Q: What is the target, and where is the site?

A: It is ribosome maturation factor RimM from Micrococcaceae. The site spans strands, loops and a few helical residues.

Q: Here is the target: MRLQVARIGKPHGIRGEVTVQVLTDNPEERFTAGEELIVVDGPVKTLTVKNVRWNKTILLLSFKEINDRNQAETLRGARLEIEVSDEPEDESDEWYEHELLDLKVMLDDQQVGVITALRTNPAQDLLVFEDTEGNEIYLPFVDEFVPEIDPEAGIVVITPPAGLLTLNSDDDSEKEEQ

And the starting 75-residue minibinder: SELERLLRNPKQRRLYETFLNFGEYIDNEVEYYKERVKKYGLEEDKKDLKKVLRIKERIPKVVENRKMEGIREMQ

A model of the two together, with the target as the first chain:
Amino acid sequence: MRLQVARIGKPHGIRGEVTVQVLTDNPEERFTAGEELIVVDGPVKTLTVKNVRWNKTILLLSFKEINDRNQAETLRGARLEIEVSDEPEDESDEWYEHELLDLKVMLDDQQVGVITALRTNPAQDLLVFEDTEGNEIYLPFVDEFVPEIDPEAGIVVITPPAGLLTLNSDDDSEKEEQ
Amino acid sequence: SELERLLRNPKQRRLYETFLNFGEYIDNEVEYYKERVKKYGLEEDKKDLKKVLRIKERIPKVVENRKMEGIREMQ
Repeated sequence: MRLQVARIGKPHGIRGEVTVQVLTDNPEERFTAGEELIVVDGPVKTLTVKNVRWNKTILLLSFKEINDRNQAETLRGARLEIEVSDEPEDESDEWYEHELLDLKVMLDDQQVGVITALRTNPAQDLLVFEDTEGNEIYLPFVDEFVPEIDPEAGIVVITPPAGLLTLNSDDDSEKEEQ
Repeated sequence: SELERLLRNPKQRRLYETFLNFGEYIDNEVEYYKERVKKYGLEEDKKDLKKVLRIKERIPKVVENRKMEGIREMQ
């Protein structure tokens, strides 16, 4: 199976480095020299990590296939994935995206959506779901907001704070609310 | 201050920081889509930029509400 680990941002410098938005909570494990990453929505199918460095909170990657800024610019917007074993890790208290996909999101015993992604990053994992109107909803993945996950029942129970679920809605203000 | 009292509680501090980190993620999304729109001018990217800008504009109210709820819960 494939796990999303990064989205490529802008070029940094002249030697092919790029900034990346980290989408895994294990970046030190996932980004190591020699690692081959799967490219989605990019000009190439794979990239091999050459160098990994942090500039404060910004991760910078370079790749064996990319040697200058012009080449790095072609990567902007591509997503990076890894292929991992289908078997879950034995010690995991953590959730992987494939374990959560398509689970029903329940709020107050009503289905409000379906999980579409898990966005991982060093500071905060985000659970992503599509509500019944097709809006993409981002929810910080913490115990306070996600008290229960039951894959066998096919559900995720959420307790979001007021206002969080409506961040993406009401573009035209069709419904007058406070 | 009330914020200092909030941040001394480990659970409330983590929740408050969760929203700050969410805001940072959205800021990064805004910068990402701004660069794509400038570079490529795609309509899909313009729609995505509008979406994340709307989220960015709404976050401060949600953060303030979470802070006030956290303070009330410690009462």

How are mutants compared?

A: Each is made from the running best and compared with it. All structures and effects on binding are computed, not measured.

Q: Does glutamate in place of the binder's Tyr33 reduce binding?

A: Yes, it is predicted to. Neither the start nor this helix 2 mutant docks convincingly, so contacts cannot say why.

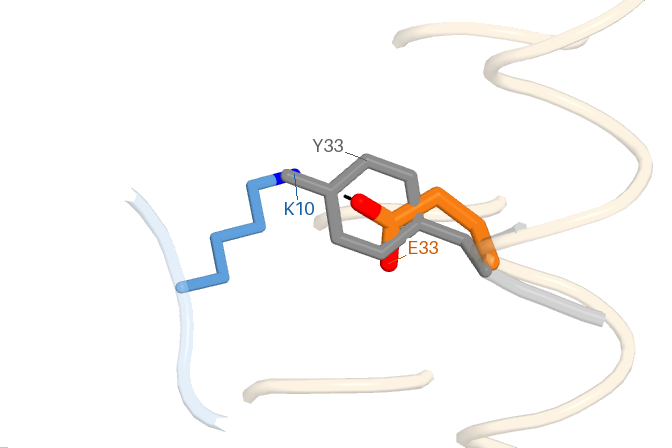
Glutamate (orange) replaces binder Tyr33 (gray), with target Lys10 in blue. Dashes in these pictures mark polar contacts in a single prediction; a bond that most other predictions lack is treated as absent in the text.

Q: What happens with alanine in place of Tyr32?

A: Predicted binding is roughly unchanged. Helix 2 loses an aromatic ring, and the binder's placement remains uncertain.

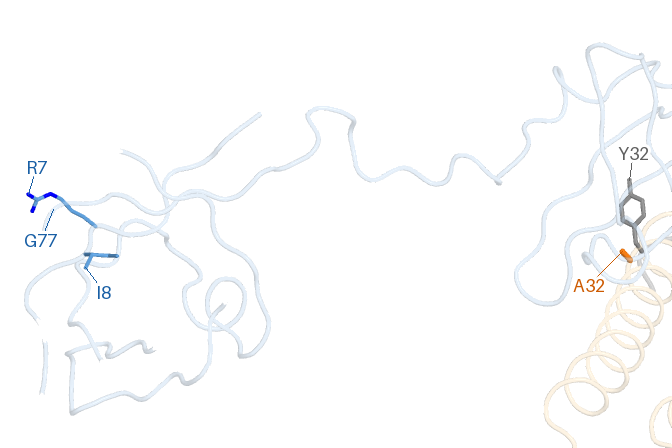
Alanine replaces Tyr32, shown with target Arg7, Ile8 and Gly77.

Q: I'm thinking about aspartate in place of Glu29 and asparagine in place of Ile55. Worth it?

A: Probably not; binding is predicted to fall. A helix 2 acid shortens and a helix 3 hydrophobic residue turns polar, but there is no reliable interface to interpret.

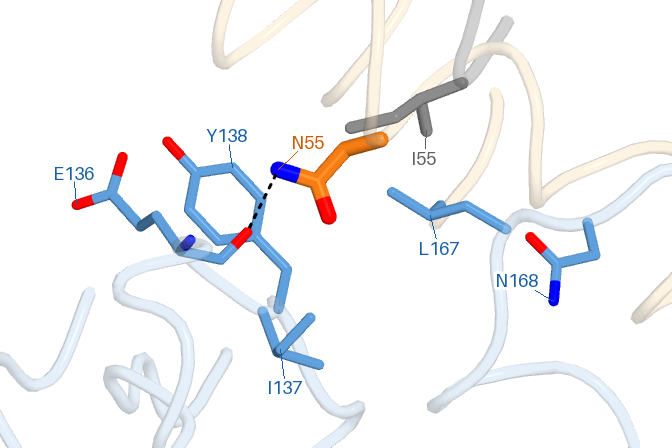
Asparagine replaces Ile55, shown with target Tyr138, Leu167 and Asn168.

Q: Is a mutant with lysine in place of Ile26, arginine in place of Glu29 and lysine in place of Arg58 worth synthesizing?

A: No, it is expected to bind worse. Helix 2 becomes more positive, though uncertain docking leaves the cause open.

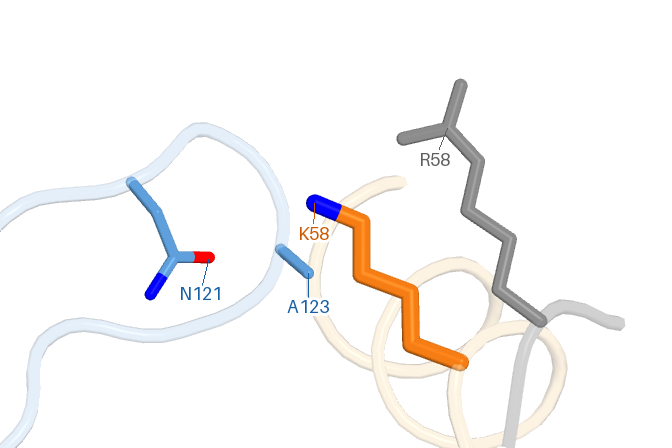
Lysine replaces Arg58, shown with target Asn121 and Ala123.

Q: Does alanine in place of both Thr18 and Tyr32 reduce binding?

A: No, predicted binding holds. Trimming these helix 2 side chains leaves the placement unresolved, and the start remains the running best.

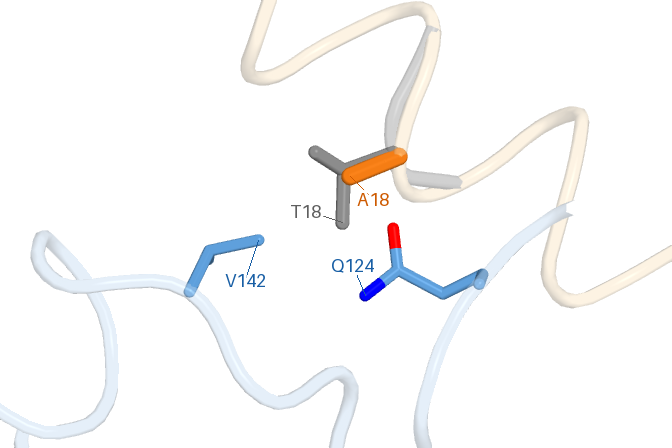
Alanine replaces Thr18, shown with target Gln124 and Val142.

Q: What happens with isoleucine in place of Leu15 and glutamate in place of Asp48?

A: Predicted binding improves greatly, and both are carried forward. The binder now docks clearly, with Ile15 on helix 2 against target Glu144 and Phe145. Glu48 on helix 3 lies near target Glu136, an unfavorable charge pairing. That suggests isoleucine's branched shape supplies the benefit, but neither replacement is tested alone.

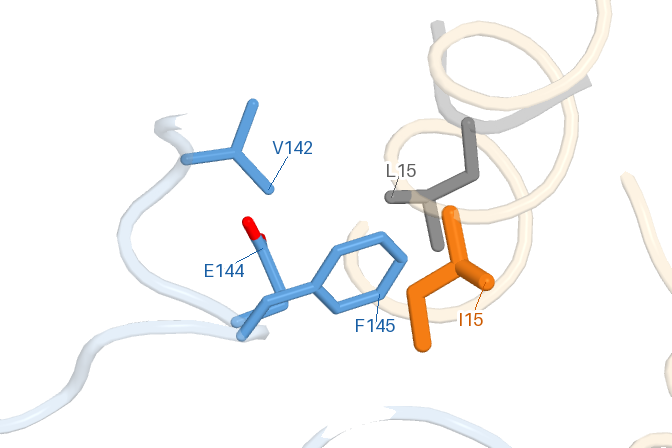
Isoleucine replaces Leu15, shown with target Val142, Glu144 and Phe145.

Q: Would histidine in place of Tyr25 be worth it?

A: Probably not; weaker binding is predicted. This helix 2 tyrosine rests on target Asn121, Leu126 and Tyr138. Histidine gains target Arg119 and a hydrogen bond to Gln124's backbone, but loses Tyr138. The binder also shifts, breaking its Glu29 salt bridge to target Arg7. The larger ring may seat the helix better.

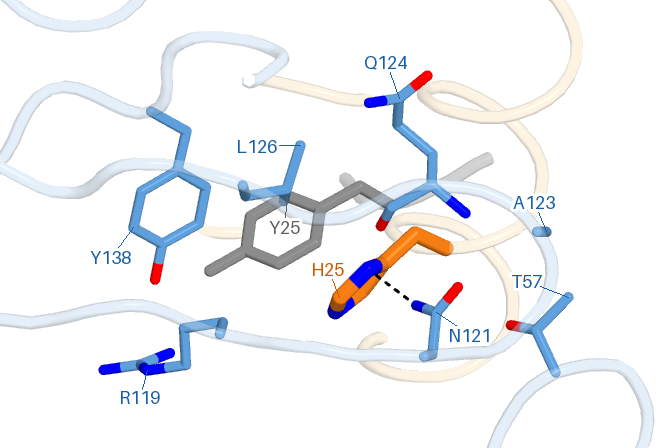
Histidine replaces Tyr25, shown with target Arg119, Asn121, Gln124, Leu126 and Tyr138.

Q: Is tyrosine in place of Phe19, with glutamine in place of Tyr32, worth synthesizing?

A: No, predicted binding is far worse. On helix 2, Phe19 meets target Pro161 and Leu164, and Tyr32 meets target Arg7 and Gly9. The mutant no longer docks reliably, perhaps from putting a hydroxyl against a nonpolar patch, losing the ring at 32, or both.

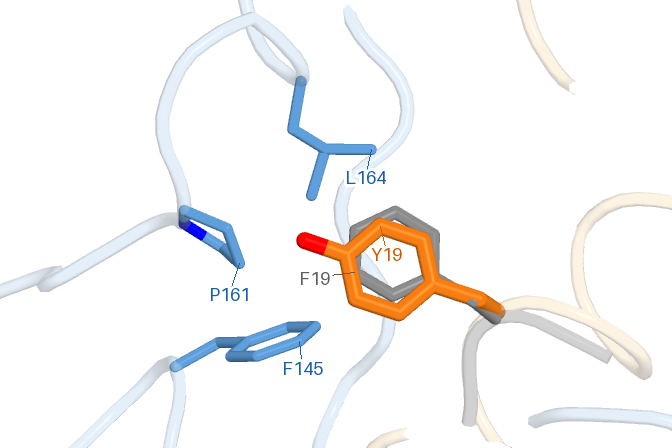
Tyrosine replaces Phe19, shown with target Phe145, Pro161 and Leu164.

Q: Do isoleucine in place of Phe22 and phenylalanine in place of Tyr40 reduce binding?

A: Yes, a large drop is predicted, with no clear docking. Phe22 on helix 2 nestles among target Leu126, Tyr138, Pro140, Leu164 and Leu167, a hydrophobic patch isoleucine may underfill. Tyr40 hydrogen-bonds to target Glu73 and Arg76, and phenylalanine lacks its hydroxyl. Either loss could matter.

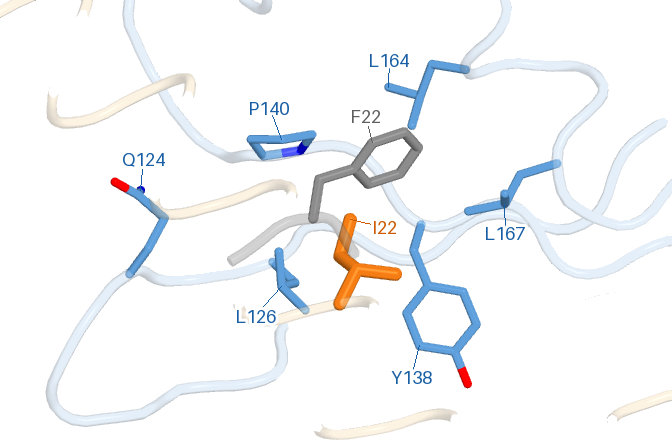
Isoleucine replaces Phe22, shown with target Leu126, Tyr138, Pro140 and Leu164.

Q: What happens with histidine in place of Lys50?

A: Little changes in predicted binding, so Lys50 stays. Neither side chain on helix 3 consistently reaches the target, and the contacts lost by binder Glu29, Tyr33 and Arg36 seem dispensable.

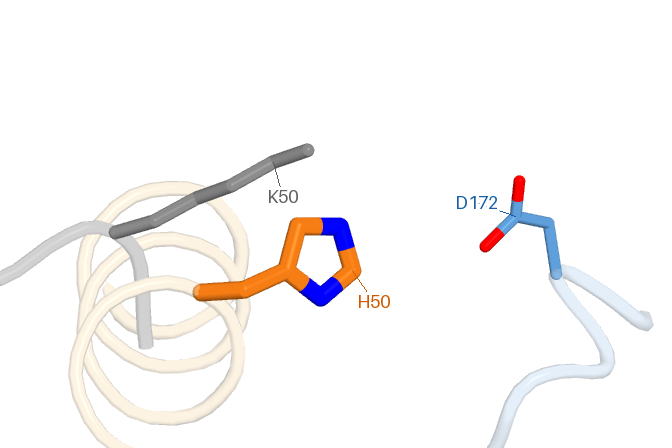
Histidine replaces Lys50, shown with target Asp172.

Q: I'm considering arginine in place of Lys51 and threonine in place of Val62. Worth it?

A: Probably not; predicted binding falls steeply. On helix 3, Lys51 forms a salt bridge with target Glu136, while Val62 lies against target Gly163 and Leu167. Arginine is bulkier and threonine more polar, and either might explain why the mutant's placement becomes uncertain.

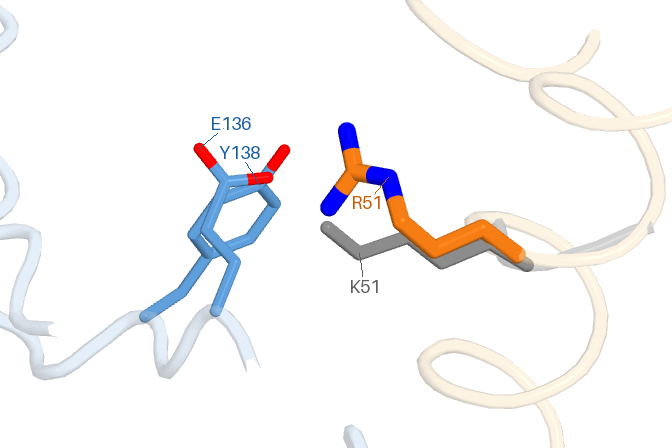
Arginine replaces Lys51, shown with target Glu136 and Tyr138.

Q: Is lysine in place of Arg14, with serine in place of Phe22, worth making?

A: No, it is expected to bind far worse, and its docking is unresolved. Lysine keeps the charge that pairs Arg14, on helix 2, with target Glu144. Small, polar serine on the hydrophobic patch is the likelier cause, though it is not isolated.

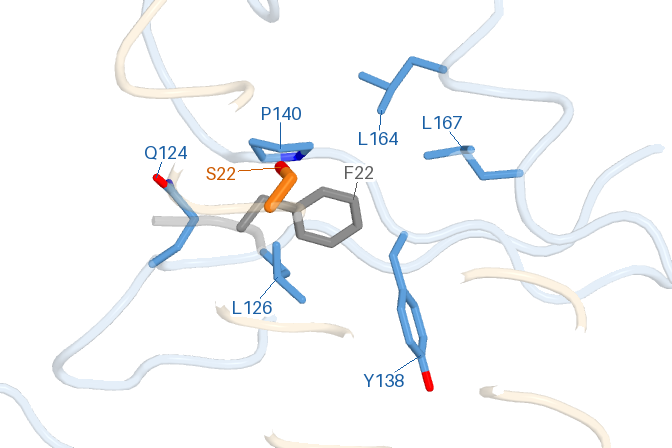
Serine replaces Phe22, shown with target Leu126, Tyr138, Pro140 and Leu164.

Q: Do threonine in place of Asn21 and aspartate in place of Tyr25 reduce binding?

A: Yes, predicted binding drops sharply, leaving no dependable interface. Asn21 on helix 2 leans on target Gln124, so its loss may count. Aspartate also puts charge where tyrosine covers target Leu126 and Tyr138, plausibly a poor fit.

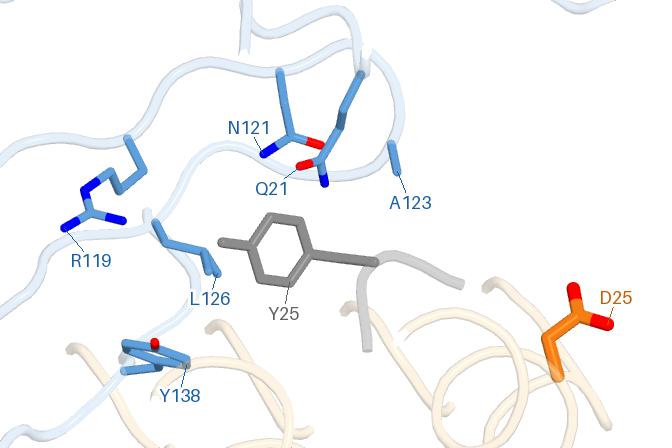
Aspartate replaces Tyr25, shown with target Asn121, Leu126 and Tyr138.

Q: What happens with glutamine in place of Glu29?

A: Predicted binding stays about level, and Glu29 remains. Its salt bridge to target Arg7 and hydrogen bond to Gln21 both vanish in the mutant, suggesting they contribute little.

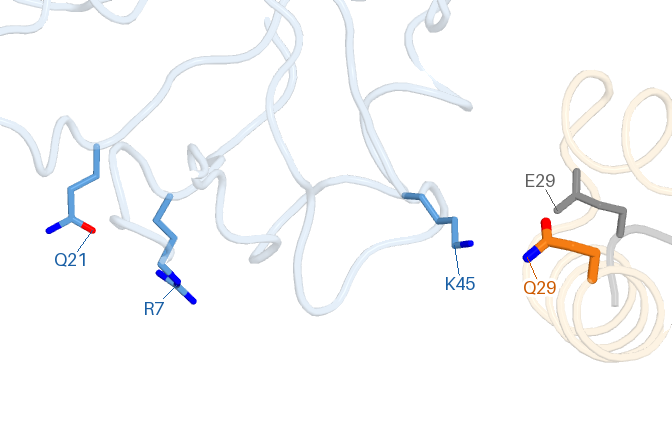
Glutamine replaces Glu29, shown with target Arg7 and Gln21.

Q: How about leucine in place of Ile59? Worth it?

A: Probably, yes. A gain is predicted, making this the running best. Both side chains on helix 3 only graze target Leu167, and some contacts elsewhere disappear, so the contacts do not explain the gain.

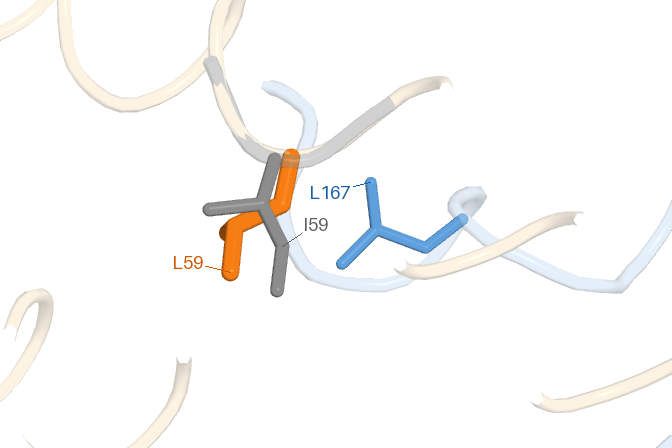
Leucine replaces Ile59, shown with target Leu167.

Q: Is lysine in place of Val62 worth synthesizing for tighter binding?

A: No, far weaker binding is predicted. Lysine keeps valine's contact with target Gly163 and adds Leu167. Binder Lys11 and Arg54 gain contacts too, although Phe19 loses target Phe145. Putting a long, charged side chain against nonpolar surface probably outweighs the additions.

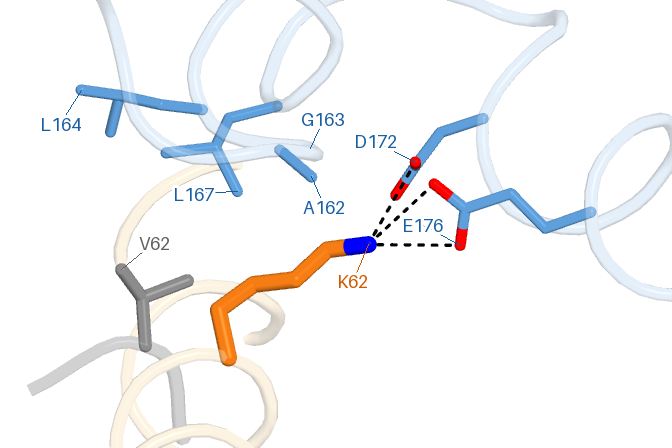
Lysine replaces Val62, shown with target Gly163, Leu164 and Leu167.

Q: Do lysine in place of Arg14, lysine in place of Arg36 and tryptophan in place of Arg66 reduce binding?

A: No, predicted binding increases, and all three are kept. Lys14 loses the salt bridge to target Glu144 but lies against it and Val142. Lys36 on helix 2 reaches target Arg76, where arginine has no lasting contact. Trp66 on helix 3 only brushes target Pro161, which Arg66 rests against. No single replacement can take the credit.

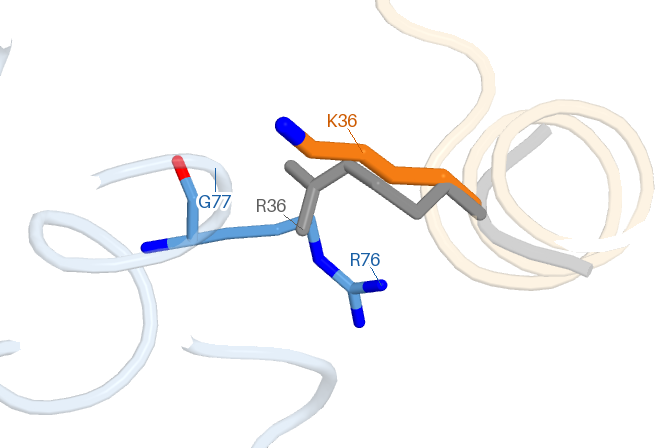
Lysine replaces Arg36, shown with target Arg76 and Gly77.

Q: What happens with leucine in place of Ile15, arginine in place of Tyr40 and glycine in place of Arg54?

A: Predicted binding gets much weaker, and the binder shifts. Leu15 still meets target Glu144 and Phe145, but Arg40 loses tyrosine's contacts with target Lys10 and Arg76, perhaps through repulsion. Gly54 gives up light contact with target Leu167 through Asp170 and may loosen helix 3. Their effects cannot be separated.

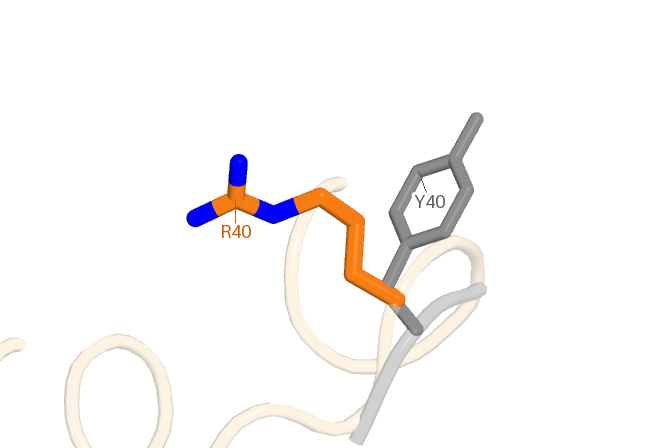
Arginine replaces Tyr40, with no target residue close enough to draw.

Q: Which design ranks best overall?

A: The one carrying Lys14, Ile15, Lys36, Glu48, Leu59 and Trp66. It has a confidently modelled interface and is predicted to bind far better than the start.

Its sequence is: SELERLLRNPKQRKIYETFLNFGEYIDNEVEYYKEKVKKYGLEEDKKELKKVLRIKERLPKVVENWKMEGIREMQ

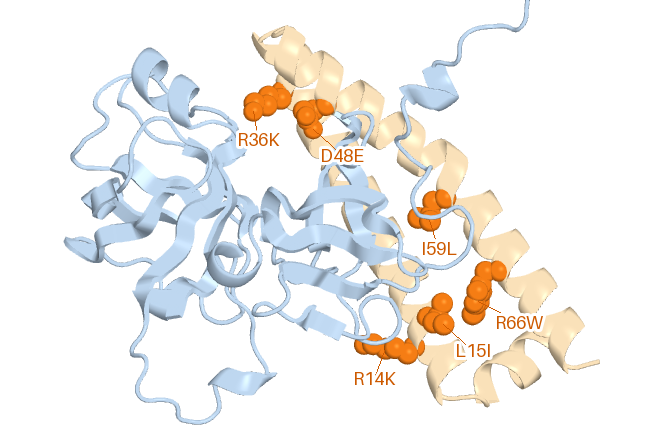
The final complex shows the target in pale blue, the binder in pale orange and the changed side chains as orange spheres.

Q: What does this target want from a binder?

A: The predictions favor two helices covering its nonpolar surface. On helix 2, that means isoleucine at 15 against target Phe145, phenylalanine at 19 against Pro161, and large aromatics at 22 and 25 around Leu126. Tyrosine at 40 suits target Lys10 and Arg76. On helix 3, they favor lysine at 51 opposite target Glu136, hydrophobic residues at 55 and 59 near Leu167, and compact valine at 62 against Gly163, while binder Arg58 pairs with target Asp172.

Single replacements support Tyr25, Leu59 and Val62; the other preferences are inferred from combined mutants and contacts. Histidine at 50 and glutamine at 29 appear tolerated. The predictions argue against shrinking the aromatics at 22 and 25, replacing Tyr40, or putting polarity or charge at 62.